Engineer: The target is an ATPase from Vibrio, possibly just one domain of it, and the binder is a 75-residue miniprotein.

Target sequence: MDIKNQFNTKTIEVDKDKIRSLIQAAEIAKEKASRHLEKARKDLEHYQSEQRCLNAMIEYERNLNERKDVYKTNCFSGILSKSKDVERYSNISLGECISGDFTQRLLKVNKTIESIEEIITIYTNAYTFSERDIENLNNILADPFREQVFDSSVLEYI

Starting binder: DDKIYISVDELEPLLKNLDEALQDFEEVVKKYDDDDDDDDDDDDDDDKDLAEAIIKILHNKKELLEFMIEELEKE

In silico complex, binder last:
């Protein structure tokens, strides 16, 4: 049995004020993360709502274009062109122009959502780690056994 | 009553988690700096400032933890 190792538990005597400083730093980080998470979650809901609207507009225009093919009566289809293949690639109908614009906006909205979700993940981790650190450090400060072990070591050997 | 015992087993996980958090937030700041900034968005500057404030808090916490661990290793 290695007796030196029983007393070589790697411990250090630390001012309680240093522990309180760690708690204060964790509380500030937790508060900043919490405020940003609330903002980020609101922003996420806003862009998810815009995403749903853009998807609905794209679907509406796709359905409208399909109806134009069936009815053959929309004004713009009759103005300039008889060649379907060349005109579908070269013409900008009002519906196709609008759909192309919504698709580009949807790509930007999707990229923004991904960025916000990444931010939410990082700040949630910071909040959770800070909350755990605060709990653990407060438990250390409140533990009379840590002060008693210090006092017991001194008093018992006298 | 100013003093308390704490162990390496309690400090090292705090430091490890802190290093991981610092890496995450420094990556966030780099994303704001690395953007080819056409960007029209004033909110990005506020988000960068927040990430930098958290990094500063975490660095202060890291310096304190490293000091405590260094005191242990001298003994």
């Amino acid at each position: 049995m290695d007796i030196k190792n029983q007393f070589n538990t790697k411990t250090i005597e630390v001012d309680k004020d240093k522990i309180r400083s760690l708690i204060q730093a964790a509380e500030i980080a937790k508060e900043k993360a919490s405020r940003h998470l609330e903002k980020a979650r609101k922003d996420l809901e806003h862009y998810q709502s815009e995403q749903r609207c853009l998807n609905a507009m794209i679907e509406y225009e796709r359905n409208l274009n399909e109806r134009k093919d069936v009815y053959k009566t929309n004004c713009f289809s009759g103005i300039l062109s008889k060649s379907k293949d060349v005109e579908r690639y070269s013409n900008i109908s009002l519906g196709e122009c609008i759909s192309g614009d919504f698709t580009q906006r949807l790509l930007k909205v999707n990229k923004t959502i991904e960025s916000i979700e990444e931010i939410i993940t990082i700040y949630t981790n910071a909040y959770t780690f800070s909350e755990r650190d605060i709990e653990n450090l407060n438990n250390i400060l409140a533990d009379p056994f840590r002060e008693q072990v210090f006092d017991s070591s001194v008093l018992e050997y006298i | 009553d100013d003093k308390i015992y704490i162990s390496v087993d309690e400090l090292e996980p705090l430091l490890k988690n802190l290093d991981e958090a610092l890496q995450d937030f420094e990556e966030v700041v780099k994303k704001y700096d690395d953007d080819d900034d056409d960007d029209d968005d004033d909110d990005d500057d506020d988000d960068k400032d927040l990430a930098e404030a958290i990094i500063k808090i975490l660095h202060n916490k890291k310096e304190l933890l490293e000091f405590m661990i260094e005191e242990l290793e001298k003994e």

How does the binder sit?

Analyst: The structures are computed, so every contact and binding effect here is a prediction rather than a measurement. The binder's short strand pairs with a target strand, its I4 and I6 making backbone hydrogen bonds to target V14 and I12. Its first helix runs along target E118 to D133. Its second helix lies against target K18 to H36, touches target Y123, and ends beside target K10 to I12.

Engineer: Each round changes the binder, starting from the best design so far. What does K3→H + A53→L do?

Analyst: It gives a predicted loss, so the starting design stays. On the strand, K3 forms a salt bridge with target D15, while A53 in the second helix rests against target K32. The variant has no reliable pose, so contacts cannot explain the loss.

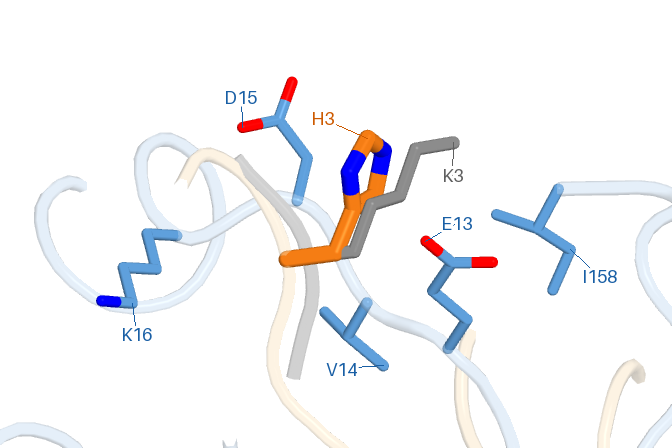
K3→H beside target E13 to K16, with the old side chain gray, the new one orange and target residues blue. Throughout, dashed lines are the polar contacts of just the one model drawn; the text counts only contacts that most of the models share.

Engineer: And D24→F + D47→N?

Analyst: A large predicted gain, and both changes carry forward. In the first helix, D24 touches only target I122, whereas F24 covers target T121, I122, N125 and F129. An aromatic ring plausibly suits that largely nonpolar patch better than a carboxylate. The pose also shifts, and position 47 in the second helix trades target H36 for I122, so neither change can take sole credit.

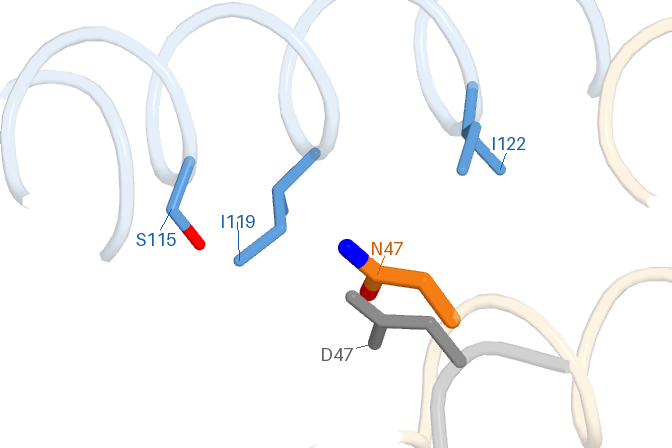
D47→N near target S115, I119 and I122, with the old binder laid onto the new pose.

Engineer: What about L14→V + N17→Y?

Analyst: The calculation strongly disfavors it, and it is dropped. In the first helix, L14 nestles against target N136, L137 and I140, and N17 hydrogen-bonds to target D133 and the backbone of target F129. Valine may be too short, or tyrosine too bulky to keep those bonds, but the variant cannot be placed with confidence.

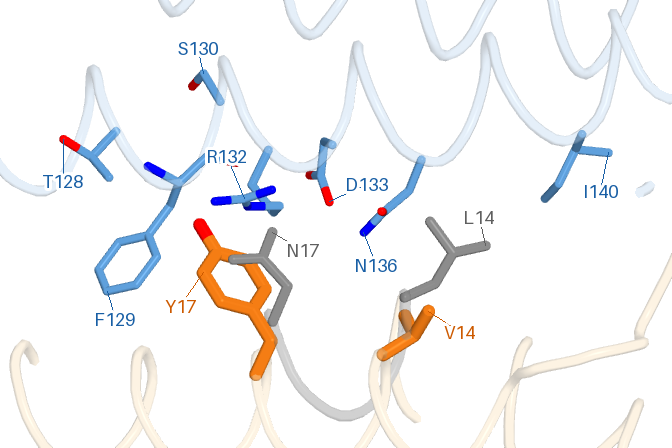
L14→V + N17→Y laid onto the earlier pose, near target F129, D133, N136 and I140.

Engineer: How does D9→P + L72→I fare?

Analyst: It is favored and becomes the best design so far. Position 9, early in the first helix, has no lasting target contact either way, and I72 in the second helix meets target K10, T11 and I12 as leucine does. Several contacts with target R146 disappear, so the interface does not explain the gain. Proline might steady the start of the helix.

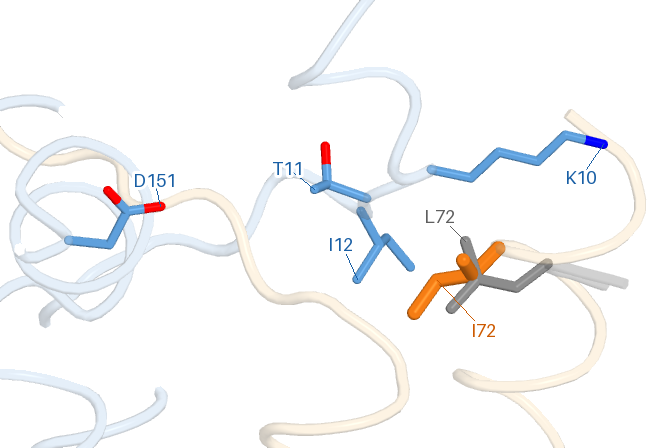
L72→I beside target K10, T11 and I12.

Engineer: What follows from N47→Y + M68→R?

Analyst: A predicted loss, so neither is kept. Y47 spreads beyond target I122 onto S115, E118 and I119. Farther along the second helix, however, a methionine that grazes target I12 and V14 becomes an arginine near target K18. Repulsion between those positive charges may outweigh the extra packing.

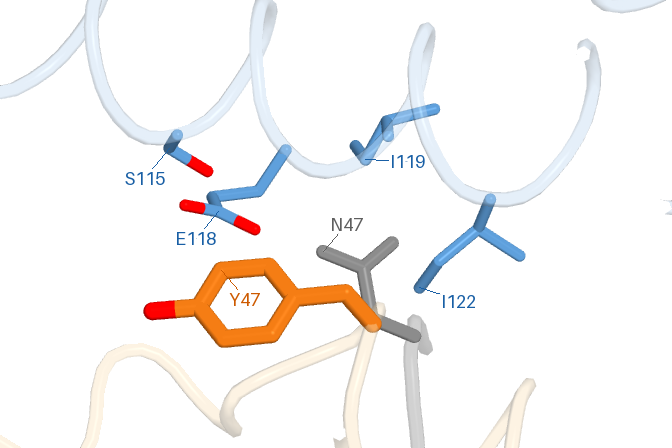
N47→Y among target S115, E118, I119 and I122.

Engineer: And K3→Y + K31→R?

Analyst: The prediction is about level, which leaves the best design so far in place. Y3 still lies against target E13 and D15 but forms no salt bridge. R31, in the first helix, preserves the positive charge and the bridge to target E118, while binder E10 regains one with target R146.

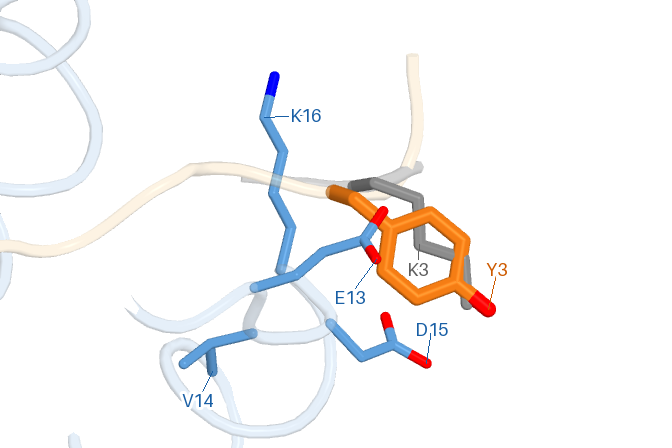
K3→Y beside target E13 to K16.

Engineer: What does E10→K + E73→L bring?

Analyst: No clear predicted difference, and it is not adopted. E10 in the first helix only brushes target I140, while lysine there pairs with the opposite charge of target D143. In the second helix, position 73 loses its backbone hydrogen bond to target K10. The effects may cancel.

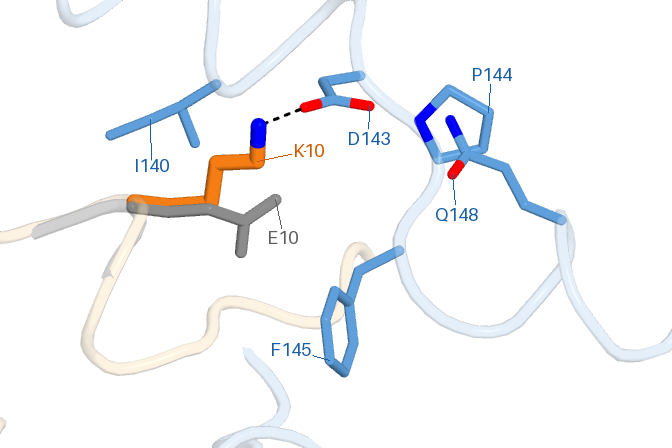
E10→K near target I140 and D143.

Engineer: How about A21→I + D39→L?

Analyst: That pair is disfavored and set aside. Loop position 39 has no stable contact before or after. In the first helix, I21 adds target S130 to alanine's contact with target F129, but the pose moves and binder P13 and L14 lose target N136. The branched side chain may wedge the helix out of position.

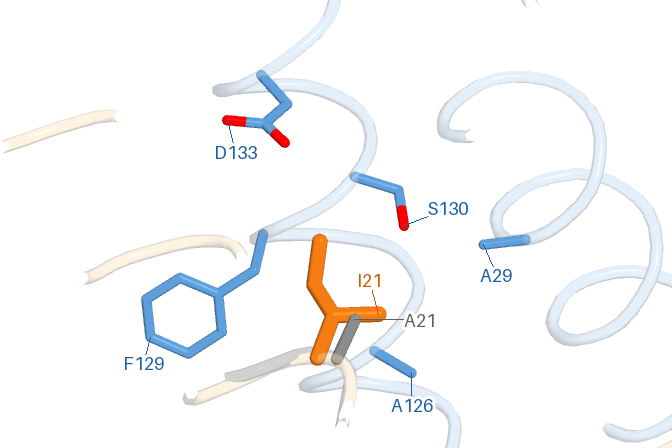
A21→I near target F129 and S130, with the old binder laid onto the new pose.

Engineer: And V8→L + L14→I?

Analyst: The calculation is indifferent, so neither carries forward. Position 8, early in the first helix, skims target K10 either way. I14 retains target N136 and L137 but loses I140, which binder E10 now touches. A nonpolar side chain of leucine's size seems acceptable at 14.

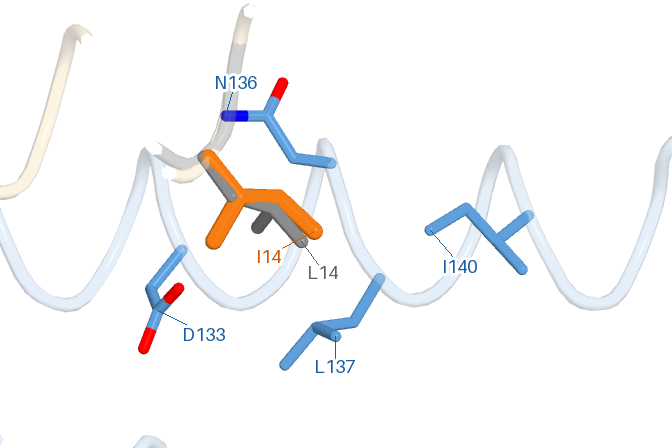
L14→I beside target N136, L137 and I140.

Engineer: What happens with P13→N + A21→E?

Analyst: It comes out as a predicted loss and is discarded. E21 gains a salt bridge to target R132 but sits near the like charge of target D133. The pose shifts, and the first helix loses hydrogen bonds from position 13 to target N136 and from N17 to target F129. Both larger residues at 21 thus accompany a shift and a loss, though neither is tested alone.

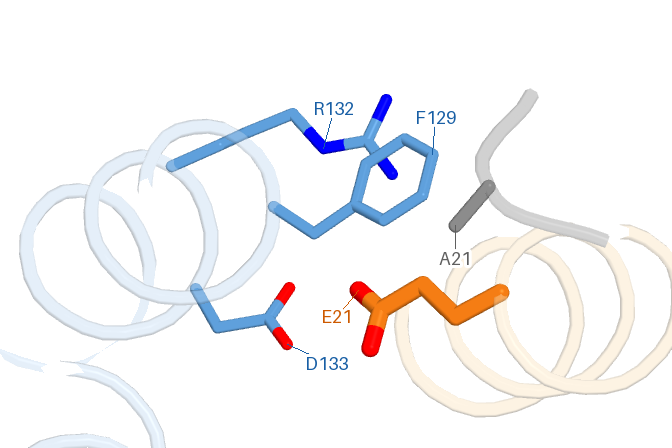
A21→E beside target F129, R132 and D133.

Engineer: What about K3→Q + Y5→N, both on the strand?

Analyst: Predicted binding hardly moves, and the pair is not kept. Q3 holds on to target E13 but gives up D15. N5 keeps target T11, loses E13 and adds a backbone hydrogen bond to target R146. The strand probably depends more on backbone pairing than on these side chains.

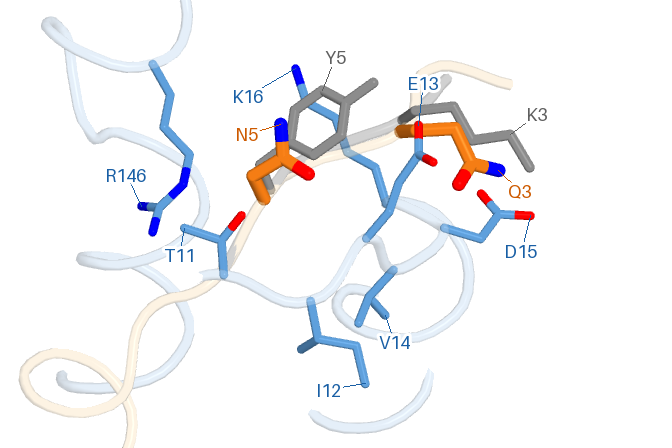
K3→Q + Y5→N near target T11, E13, D15 and R146.

Engineer: And K3→H + F24→H?

Analyst: The calculation disfavors this, so K3 and F24 stay. H24 hydrogen-bonds to target N125 and still meets F129, but leaves target T121 and I122. H3 loses the salt bridge to target D15. Other rounds give up that bridge without a net cost, which points to the reduced packing at 24, although both pairs containing H3 are disfavored.

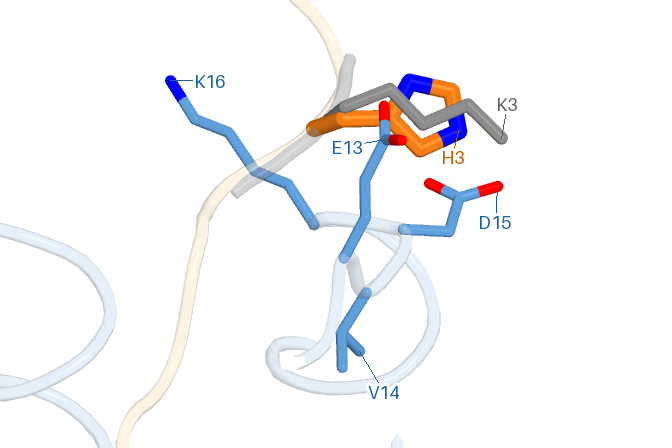
K3→H beside target E13, V14, D15 and K16.

Engineer: How does I6→V + L50→V compare?

Analyst: It is a predicted tie, and nothing is replaced. V6 keeps the backbone pairing with target I12 and the contact with V14, but no longer reaches target I140. In the second helix, V50 keeps target Y123 and exchanges I122 for I119. Both sites appear to tolerate a smaller aliphatic residue.

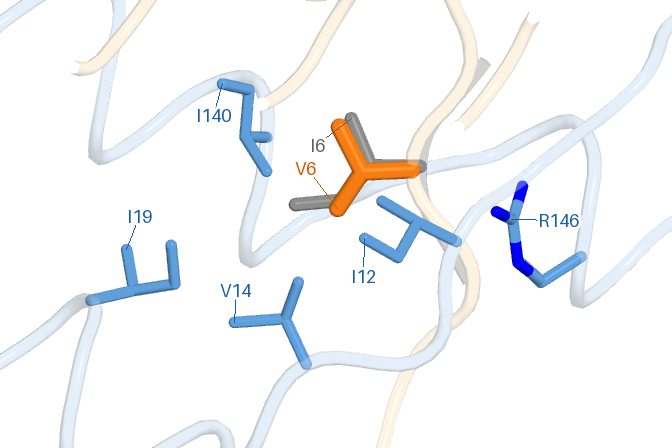
I6→V near target I12, V14 and I140.

Engineer: What does D46→R + I54→F do?

Analyst: It yields a predicted gain, and both second-helix changes join the best design so far. I54 has no persistent contact by this stage, whereas F54 reaches target I122, Y123 and A126, adjoining the patch under binder F24. R46 newly grazes target S115 and I119, and binder D43 settles against target S115. The ring's nonpolar packing is a likely cause, but it is not isolated.

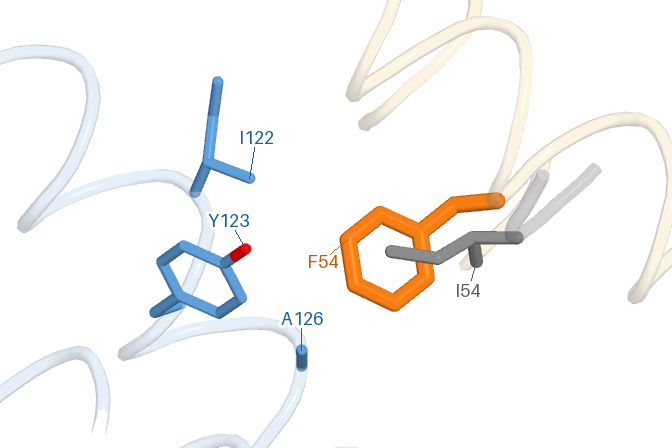
I54→F beside target I122, Y123 and A126.

Engineer: And D40→G + A53→D?

Analyst: The prediction is essentially unchanged, so they are left out. Neither loop position 40 nor helix position 53 has a steady target partner in this pose. Binder N47 loses its hydrogen bonds to target S115, apparently at little cost.

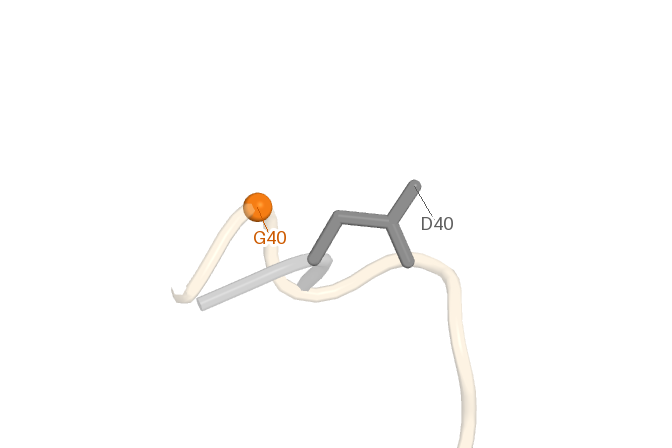
D40→G, with no target residue close enough to be drawn.

Engineer: What comes of M68→L + E71→Q?

Analyst: Neither a predicted gain nor a loss, and the design stands. Late in the second helix, L68 rests more firmly on target I12, while Q71 gives up a faint contact with it. Elsewhere the binder loses polar contacts with target K4, which may offset the packing.

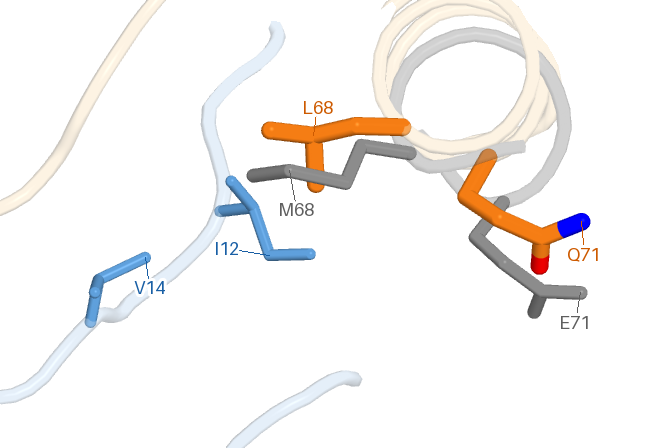
M68→L + E71→Q beside target I12 and V14.

Engineer: How about D37→E + E75→L?

Analyst: That is about even in the calculation and is not retained. Loop position 37 has no settled contact either way. At the binder's tip, E75 lies against target K10, whereas leucine only brushes target K10 and T11, probably too lightly to benefit from being nonpolar.

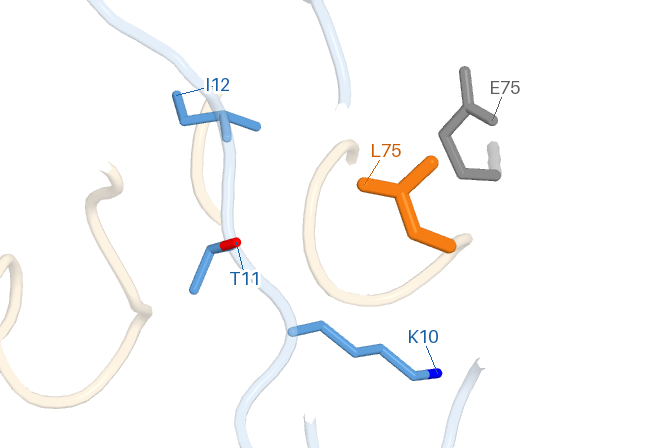
E75→L near target K10, T11 and I12.

Engineer: And I6→Y + V8→H?

Analyst: The predicted loss is large, and both are dropped. Y6 keeps the backbone pairing with target I12 and the packing against target V14 and I140. H8 loses a glancing contact with target K10. Polar contacts with target K4 vanish, but they also vanish in neutral rounds, so the contacts do not explain a loss this size. Crowding by tyrosine is one possibility.

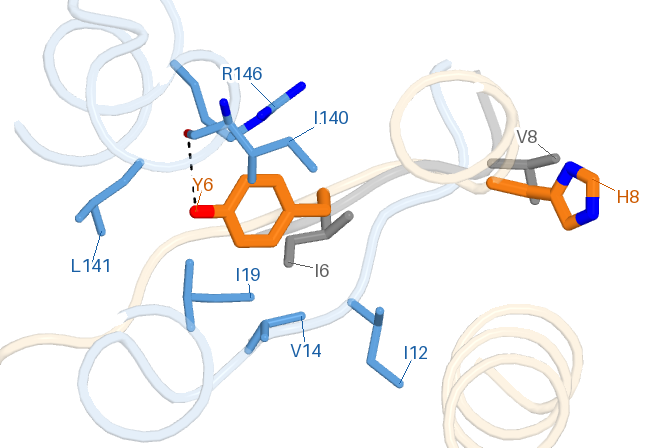
I6→Y + V8→H near target I12, V14, I19 and I140.

Engineer: What about D42→K + L64→Y?

Analyst: The calculation shows no real preference, so neither is taken up. Both lie in the second helix. Position 42 remains without a steady partner, and Y64 gains a contact with target K18 that seems to add little.

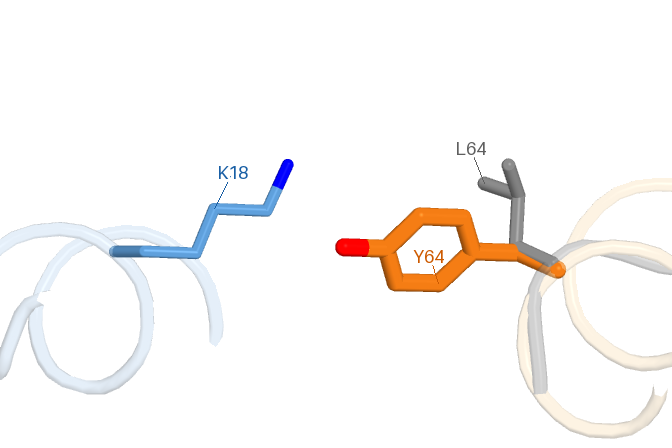
L64→Y beside target K18.

Engineer: Which design is best overall?

Analyst: The one carrying D9→P + D24→F + D46→R + D47→N + I54→F + L72→I. It shows a large predicted gain over the start, with a confidently modeled interface.

Final binder: DDKIYISVPELEPLLKNLDEALQFFEEVVKKYDDDDDDDDDDDDDRNKDLAEAFIKILHNKKELLEFMIEEIEKE

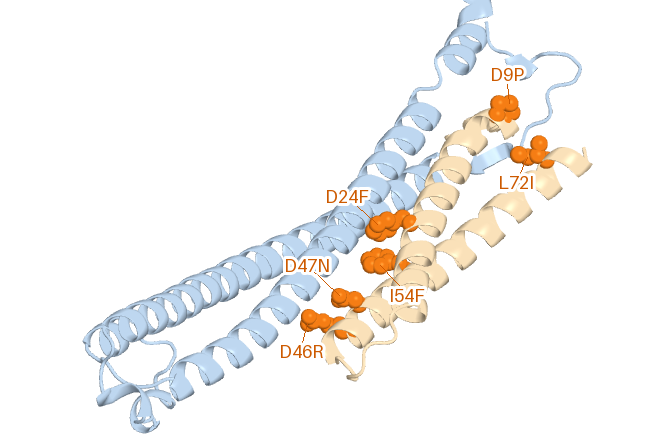
The final complex, with the target pale blue, the binder pale orange and side chains that differ from the start as orange spheres.

Engineer: So what does this target want from a binder?

Analyst: The predictions favor nonpolar cover over target I122, Y123, A126 and F129, supplied by phenylalanines at binder 24, 25 and 54 and an aliphatic residue at 50. They also favor a strand paired with target I12 and V14, with isoleucine at binder 4 and isoleucine or valine at 6.

Along the first helix, the favored pattern is leucine or isoleucine at 14 against target L137, asparagine at 17 bonding to target F129 and D133, a small residue at 21, and a positive charge at 31 facing target E118.

The predictions argue against bulk at binder 6, 17 or 21, a polar residue at 24, and a positive charge at 68 near target K18. Changes in the acidic loop show no predicted benefit. Because every round pairs two changes, each single-position preference remains an inference.